# Designing a minibinder against a START domain-containing protein

The surface covered by the binder was a largely nonpolar patch on a START domain-containing protein from Bacteroidota. There, a loop of proline and valines lay near a helix bearing a tryptophan. All structures and binding outcomes described here were computed, not measured.

Target sequence: MRLLMLSIVCCFCVTSHAQTWELQKNEGGIKVWTRPSGRAMDDSKVTALIKADMSDVLEALMDPLTYPKWQPKAEKVTILSESSSKTTYHMIVKTPVVADRDVIVEISQKKTSDGYTLPMTSDPDAINEKDGIVRIPIYDGEYRLVQKSSGVEVTLEYSTDPGGNVPGWLLGNAATKEPFEIFTGLKSYLE

Starting binder, 88 residues: NEEDEEFEEYFREILEDFYEYVKKRRRKIKREKGISEEEIEELDKELKEEFEQFKEKSIKLLRASPDKQLAVEITFEHTELFQKKFLQ

Folding the sequences together gives this model.
Amino acid sequence: MRLLMLSIVCCFCVTSHAQTWELQKNEGGIKVWTRPSGRAMDDSKVTALIKADMSDVLEALMDPLTYPKWQPKAEKVTILSESSSKTTYHMIVKTPVVADRDVIVEISQKKTSDGYTLPMTSDPDAINEKDGIVRIPIYDGEYRLVQKSSGVEVTLEYSTDPGGNVPGWLLGNAATKEPFEIFTGLKSYLE
Amino acid sequence: NEEDEEFEEYFREILEDFYEYVKKRRRKIKREKGISEEEIEELDKELKEEFEQFKEKSIKLLRASPDKQLAVEITFEHTELFQKKFLQ
Repeated sequence: MRLLMLSIVCCFCVTSHAQTWELQKNEGGIKVWTRPSGRAMDDSKVTALIKADMSDVLEALMDPLTYPKWQPKAEKVTILSESSSKTTYHMIVKTPVVADRDVIVEISQKKTSDGYTLPMTSDPDAINEKDGIVRIPIYDGEYRLVQKSSGVEVTLEYSTDPGGNVPGWLLGNAATKEPFEIFTGLKSYLE
Repeated sequence: NEEDEEFEEYFREILEDFYEYVKKRRRKIKREKGISEEEIEELDKELKEEFEQFKEKSIKLLRASPDKQLAVEITFEHTELFQKKFLQ
């Protein structure tokens, strides 16, 4: 009869369910998944094998001044601060159908046993907003770089909110299309 | 001019993405209701015709508007109405 009293404590444990990644695109060596975020725009995950040396991949990702060369919508980048392992940048994103956006991101570099992680944290209050440009309030995520025999496996996982008024169907498309375009540009730039 | 042509090209691309979104969602709804694939194909043809009219009107609005961003915002409002009509 003493075993019946211990079961009550276990009944009140709240379990959380991991959000399930759903594959949306697998094309040109680039895979894109999305999952519900609890916000208007889904979270995104994109991966590709980049046939380049690790040092070249790091240079492209950790030097935001290169982004206009390989991210199609990146118009202008300004470095706000920089140290040996962290860079904070402001980027204007050209969006010819909706109002242009800007974002402030701190990207960091951390070595791992098989490569690197590059955490990204948005800092939307770092500088004043500009008239006619919508400040992106959330752009948080991480690159994971894994050394492979034939290149670098690059995975980007991120959460974002584009700000302003954007139709739901367009946000759904953007959660797949934007990371795909970014990685298409990255492959073209480095390979 | 070249800027207007580039803007219209992006606008057309976004409208085609909208069409594909609606078509995909509508087919799912119809299949869940047990509608045959043959009848779904006919509904797709009707949707395509309605979308082409929607697209033509949207492009005319863009070309006539001195404020391209406002024309886009109006079009986005019309996409919500289009969805309500076809995704019931």

The binder met this patch with its first and third helices. From helix 1, F7 and Y10 lay against the target's P96–V97 loop segment, I14 spanned V97 and W169, F18 and Y21 rested on W169, and D17 formed a salt bridge with target K177. From helix 3, Q69 touched V98, V72 touched V97, F76 sat among V98, P167, W169 and L170, and T79 hydrogen-bonded to W169.

Each variant was made from, and compared with, the best design so far, called the template. Swaps always refer to binder residues.

## I14L, R26L and E73Q

Per the model, I14L, R26L and E73Q together probably boosted affinity. In helix 1, L14 kept isoleucine's contacts with target V97 and W169 and also reached L170, perhaps because leucine branches farther from the backbone. Position 26 stayed off the target, while Q73 grazed target N165. Binder F11 now met V97, and Q69 hydrogen-bonded to that valine's backbone. No single swap could be credited, and all three entered the template.

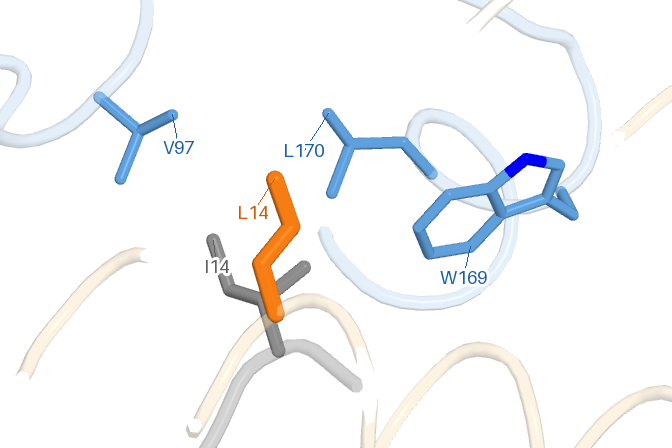
I14L beside target V97, W169 and L170, with the old side chain gray, the new one orange and target residues blue. Only one of the repeated predictions is pictured each time, with dashes for its possible hydrogen bonds; the discussion ignores those that don't recur across predictions.

## T79S

The modeled complex suggested that T79S loosened binding. Serine, like threonine, touched and hydrogen-bonded to target W169, so the contacts did not explain the loss. Threonine's extra methyl group may have given a snugger fit. The template kept T79.

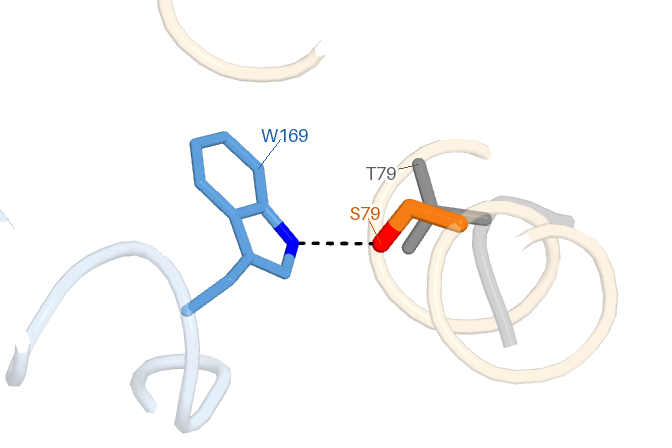
T79S beside target W169.

## F7M, F11Y and Q73R

The affinity of the F7M, F11Y and Q73R variant was estimated to be lower than the template's. Position 7 shifted from target V97 to P96, Y11 stayed on V97, and R73 lost the light contact with N165. Binder Q69 also lost its hydrogen bond. The cause could not be isolated, and the swaps were dropped.

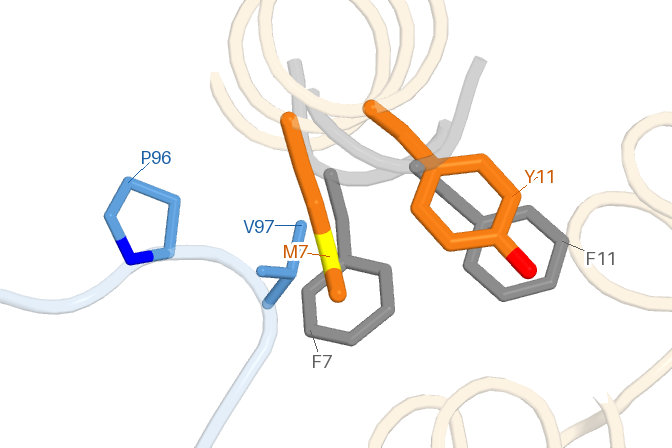
F7M and F11Y beside target P96 and V97.

## Q69Y

Per the model, Q69Y probably left affinity about unchanged. Tyrosine lay against target V97 instead of hydrogen-bonding to its backbone, and binder F11 lost contact with that valine. The ring's nonpolar contact may have offset these losses. The template retained Q69.

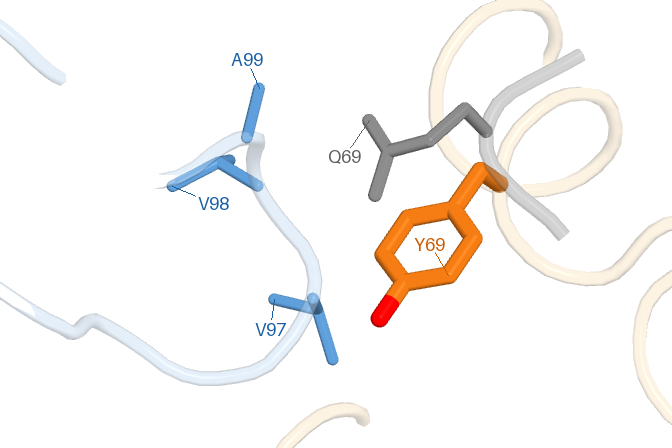
Q69Y beside target V97, V98 and A99.

## Y21R

The modeled complex suggested that Y21R greatly loosened binding. Tyrosine had rested on target W169, but with arginine the binder could not be placed reliably. A long, charged side chain may have suited this spot poorly. The swap was discarded.

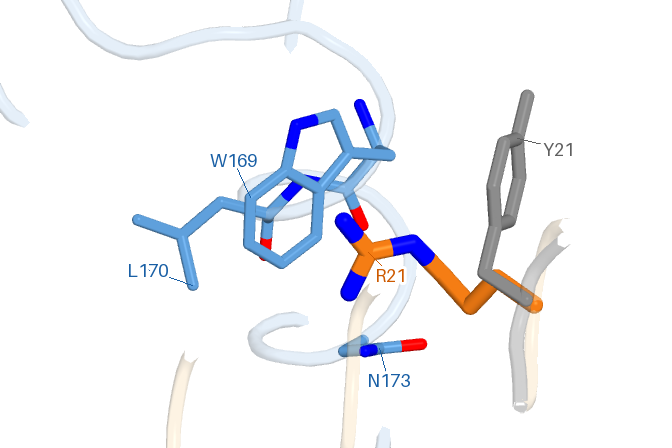
Y21R, laid onto the earlier design's pose, beside target W169, L170 and N173.

## F11H and Y21K

With F11H and Y21K, affinity was estimated to be far below the template's. Both swaps put more polar groups where rings had covered target V97 and W169, and the binding position became uncertain. Lysine echoed the arginine result, though histidine may have contributed. Neither was kept.

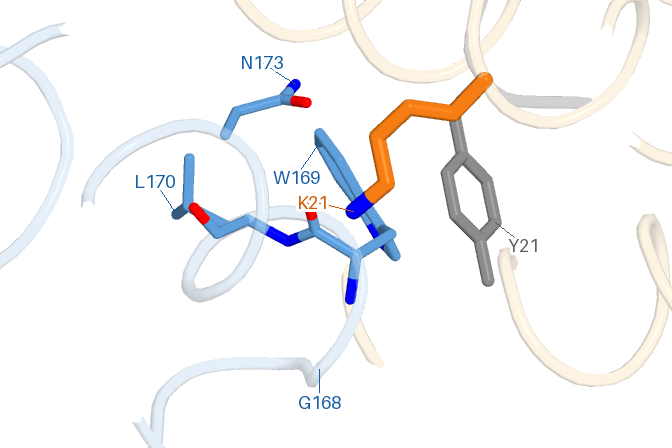
Y21K, laid onto the earlier design's pose, beside target G168, W169, L170 and N173.

## F18V

Per the model, F18V probably lowered affinity sharply. Phenylalanine had pressed against target W169, and the variant yielded no dependable complex. Valine is also nonpolar but much shorter, which suggested that reach or ring shape mattered. F18 stayed.

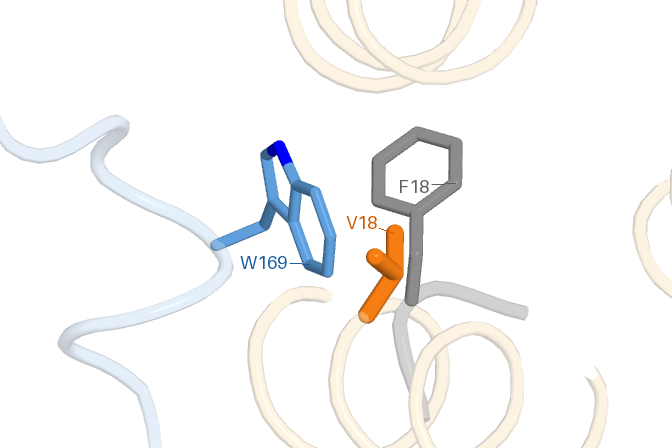
F18V beside target W169.

## Q69F and F76H

The modeled complex suggested that Q69F with F76H greatly weakened binding. No trustworthy arrangement emerged. Q69F removed the group that bonded to target V97, and F76H put a smaller, polar ring among V98, P167, W169 and L170. Since position 69 had tolerated tyrosine, histidine was the likelier cause, though unproven. Both were dropped.

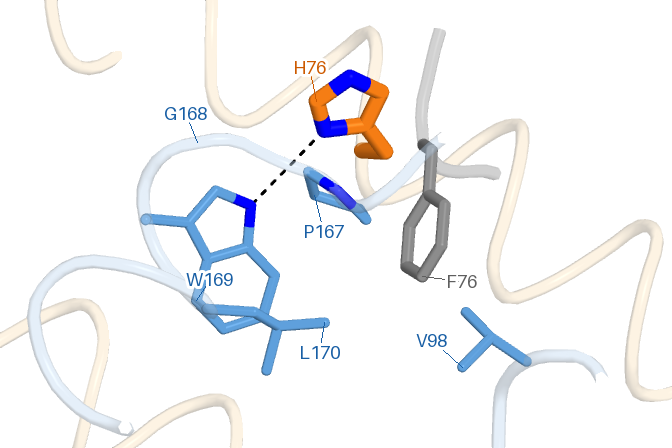
F76H beside target V98, P167, G168, W169 and L170.

## F18N

The F18N variant's affinity was estimated to be far lower than the template's, and its placement was again unreliable. A small polar amide presumably could not replace the broad nonpolar face that phenylalanine offered target W169. The template was unchanged.

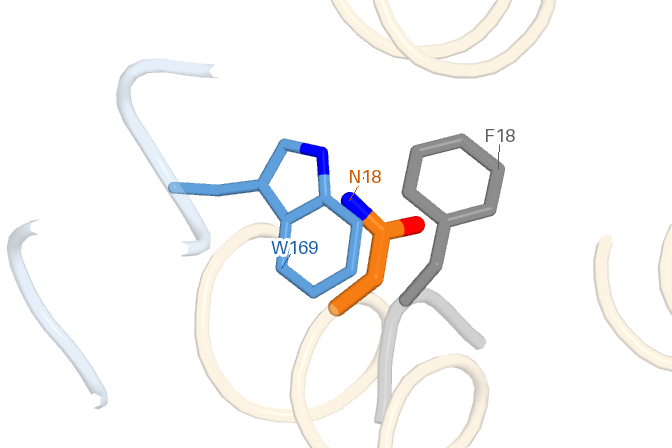
F18N beside target W169.

## Q69I, V72R and T79M

Per the model, Q69I, V72R and T79M together probably cut affinity severely. The model could not settle on a complex. These helix 3 swaps removed the side chains that hydrogen-bonded to target V97 and W169, and introduced a bulky charge where V72 had touched V97. Any of these could have hurt, and none was kept.

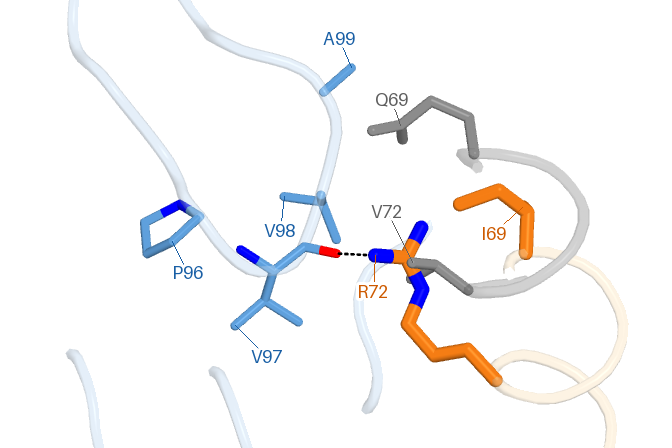
V72R and Q69I beside target P96, V97, V98 and A99.

## Q69N

The modeled complex suggested that Q69N loosened binding. Asparagine, one carbon shorter than glutamine, lost the bond to target V97 and made no lasting contact, while binder F11 also left V97. Unlike tyrosine, it apparently offered nothing in exchange. Q69 remained.

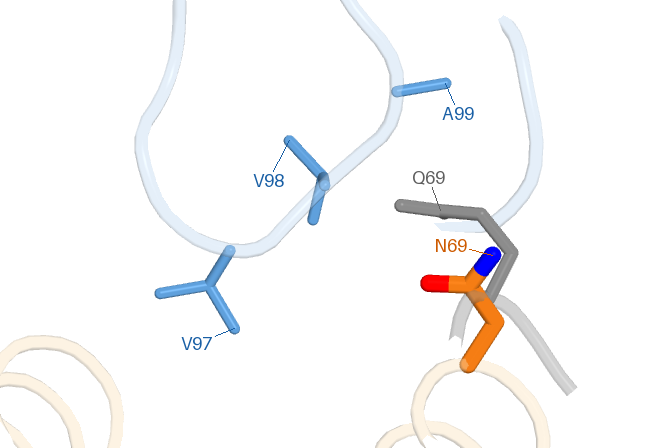
Q69N beside target V97, V98 and A99.

## F76W

The F76W variant's affinity was estimated to be below the template's. Tryptophan kept target P167 and W169 and gained V97, but lost V98 and L170. Binder L14 parted from W169 and L170, and Q69 lost its hydrogen bond. The larger ring seemed to crowd its neighbors, and it was not adopted.

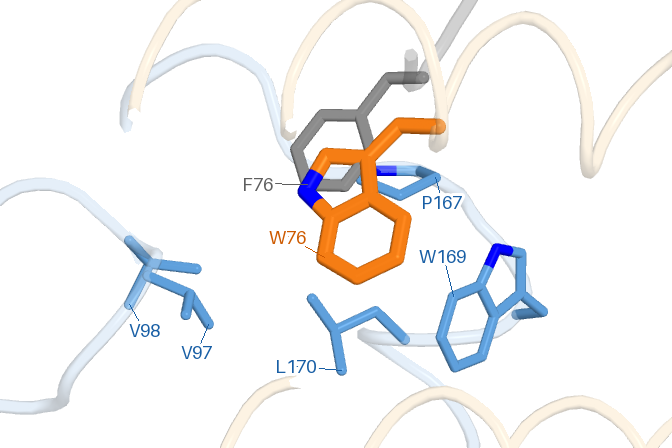
F76W beside target V97, V98, P167, W169 and L170.

## Y10F, V72I and F76Y

Per the model, Y10F, V72I and F76Y together probably reduced affinity greatly. F10 added target V97 to its contact with P96, whereas I72 only brushed those residues. Y76 hydrogen-bonded to the V97 backbone but lost V98 and L170, as tryptophan had. Binder F7 and F11 left V97, and L14 left L170. The new bond apparently could not repay the disturbed packing, and all three swaps were dropped.

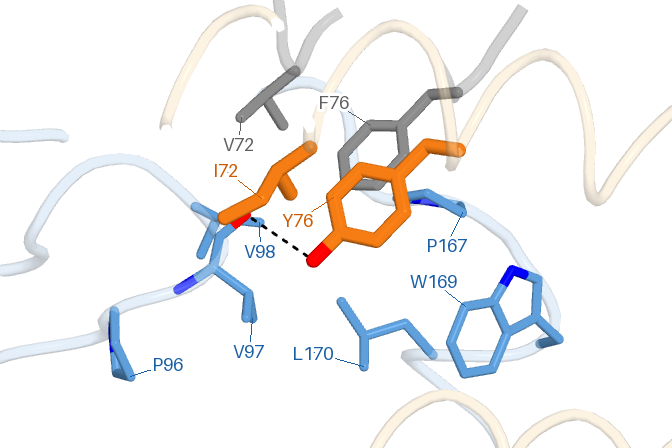
F76Y and V72I beside target P96, V97, V98, P167, W169 and L170.

## F7I and Y21G

The modeled complex suggested that F7I with Y21G greatly loosened binding. I7 only skimmed the loop where phenylalanine had covered target V97, and G21 gave up W169. Binder Y10 gained V97, but L14 lost W169 and Q69 lost its hydrogen bond. Glycine also tends to destabilize helices, though its share of the loss was unknown. The template stood.

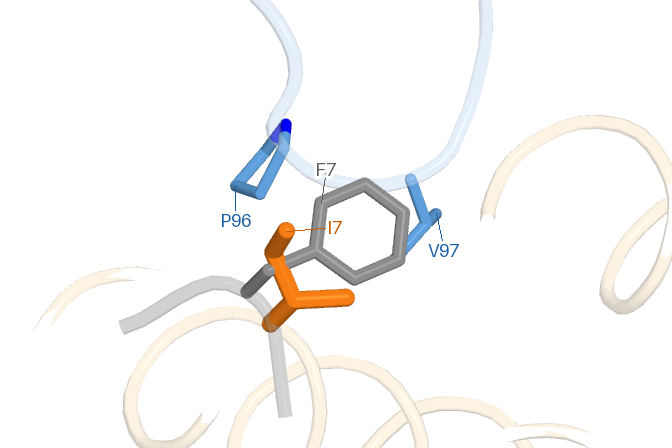
F7I beside target P96 and V97.

## F18I, I59V and Q83A

For F18I, I59V and Q83A combined, affinity was estimated to be far below the template's, with no credible placement. I59, in helix 2, had been off the interface, and Q83 had only grazed target W169. Given the earlier swaps at position 18, losing the ring against W169 was the likeliest explanation. None was carried forward.

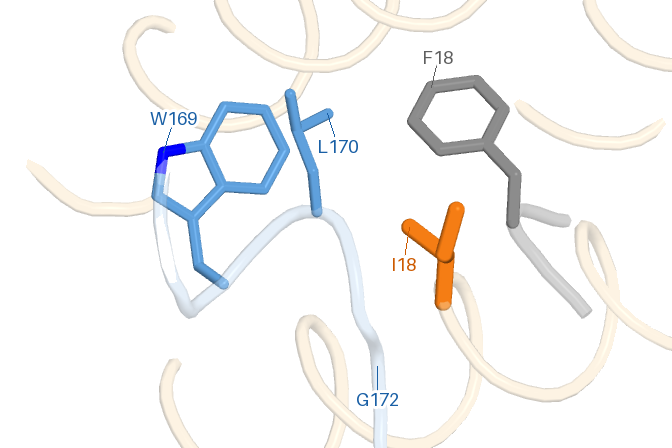
F18I beside target W169, L170 and G172.

## Y10D

Per the model, Y10D probably boosted affinity. Aspartate touched target P96 just as tyrosine had, so the contacts left the gain unexplained. Evidently this position did not need a ring. D10 joined the template.

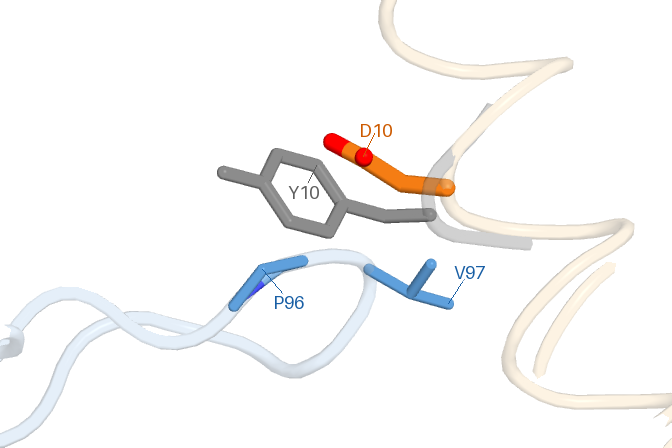
Y10D beside target P96 and V97.

## Y21T and E77A

The modeled complex suggested that Y21T with E77A tightened binding. Threonine traded tyrosine's contact with target W169 for a hydrogen bond to N173, while position 77 remained off the target. Binder E80 gained a hydrogen bond to the backbone of target G168, and Q83 settled against W169. A short hydroxyl-bearing side chain may have suited position 21 better than long cations or glycine, although E77A could have contributed. Both swaps entered the template.

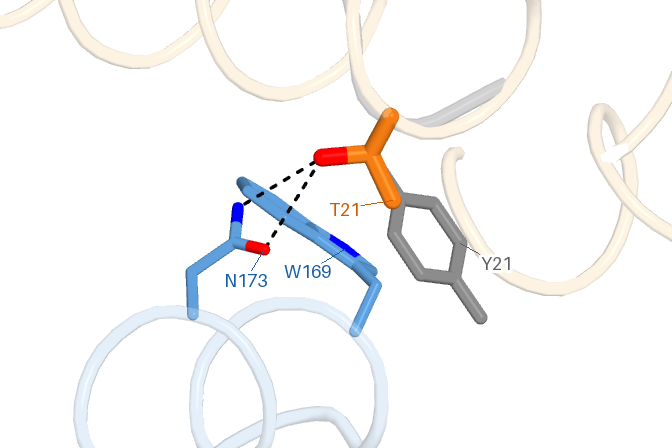
Y21T beside target W169 and N173.

## F7M

The F7M variant's affinity was estimated to be close to the template's. Methionine, also nonpolar, kept the contact with target V97. Binder Q69 and F76 gained contact with V98, while E80 lost its bond to G168. This hinted that F11Y or Q73R had caused the earlier loss involving F7M, although the template had since changed. F7 was retained.

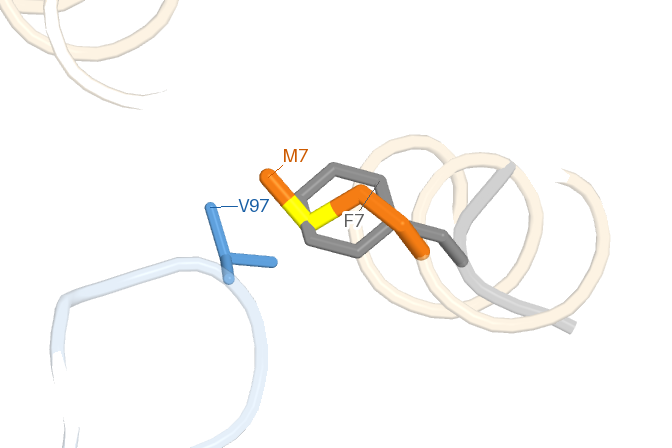
F7M beside target V97.

## The resulting design

The best design carried Y10D, I14L, Y21T, R26L, E73Q and E77A. It was predicted to bind far better than the starting binder, and its interface was modeled with confidence.

Best design: NEEDEEFEEDFRELLEDFYETVKKRLRKIKREKGISEEEIEELDKELKEEFEQFKEKSIKLLRASPDKQLAVQITFAHTELFQKKFLQ

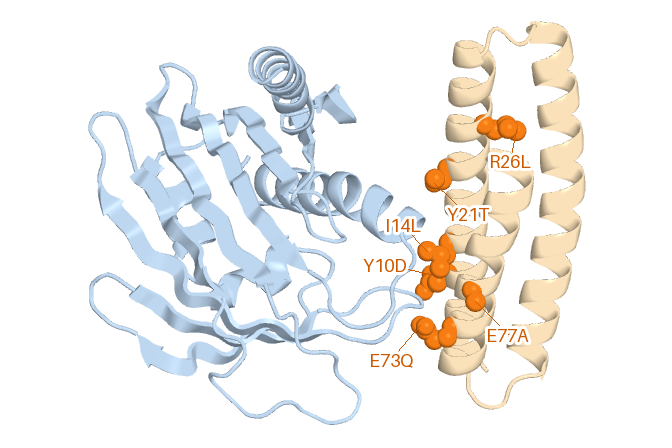
The whole final complex, with the target pale blue, the binder pale orange and the side chains that differ from the start as orange spheres.

## What this target wanted from a binder

The predictions favored close nonpolar cover of target V97 and W169. Binder F7, F11 and V72 surrounded V97, with methionine also tolerated at position 7, and L14 bridged V97, W169 and L170. Phenylalanine was preferred at position 18, against W169, and at position 76, against P167 and L170. Binder R25 and Q83 added further cover on W169.

Around this core, the predictions favored polar side chains of suitable length: T21 bonding to target N173, T79 to W169, E80 to the G168 backbone and Q69 to the V97 backbone. Tyrosine served about equally well at position 69, and aspartate was preferred to tyrosine at position 10.

The predictions argued against smaller, nonaromatic residues at position 18, tryptophan at 76, arginine at 21, asparagine at 69 and serine at 79. Polar rings at 11 or 76, lysine or glycine at 21 and arginine at 72 also looked unfavorable, but were tried only alongside other swaps.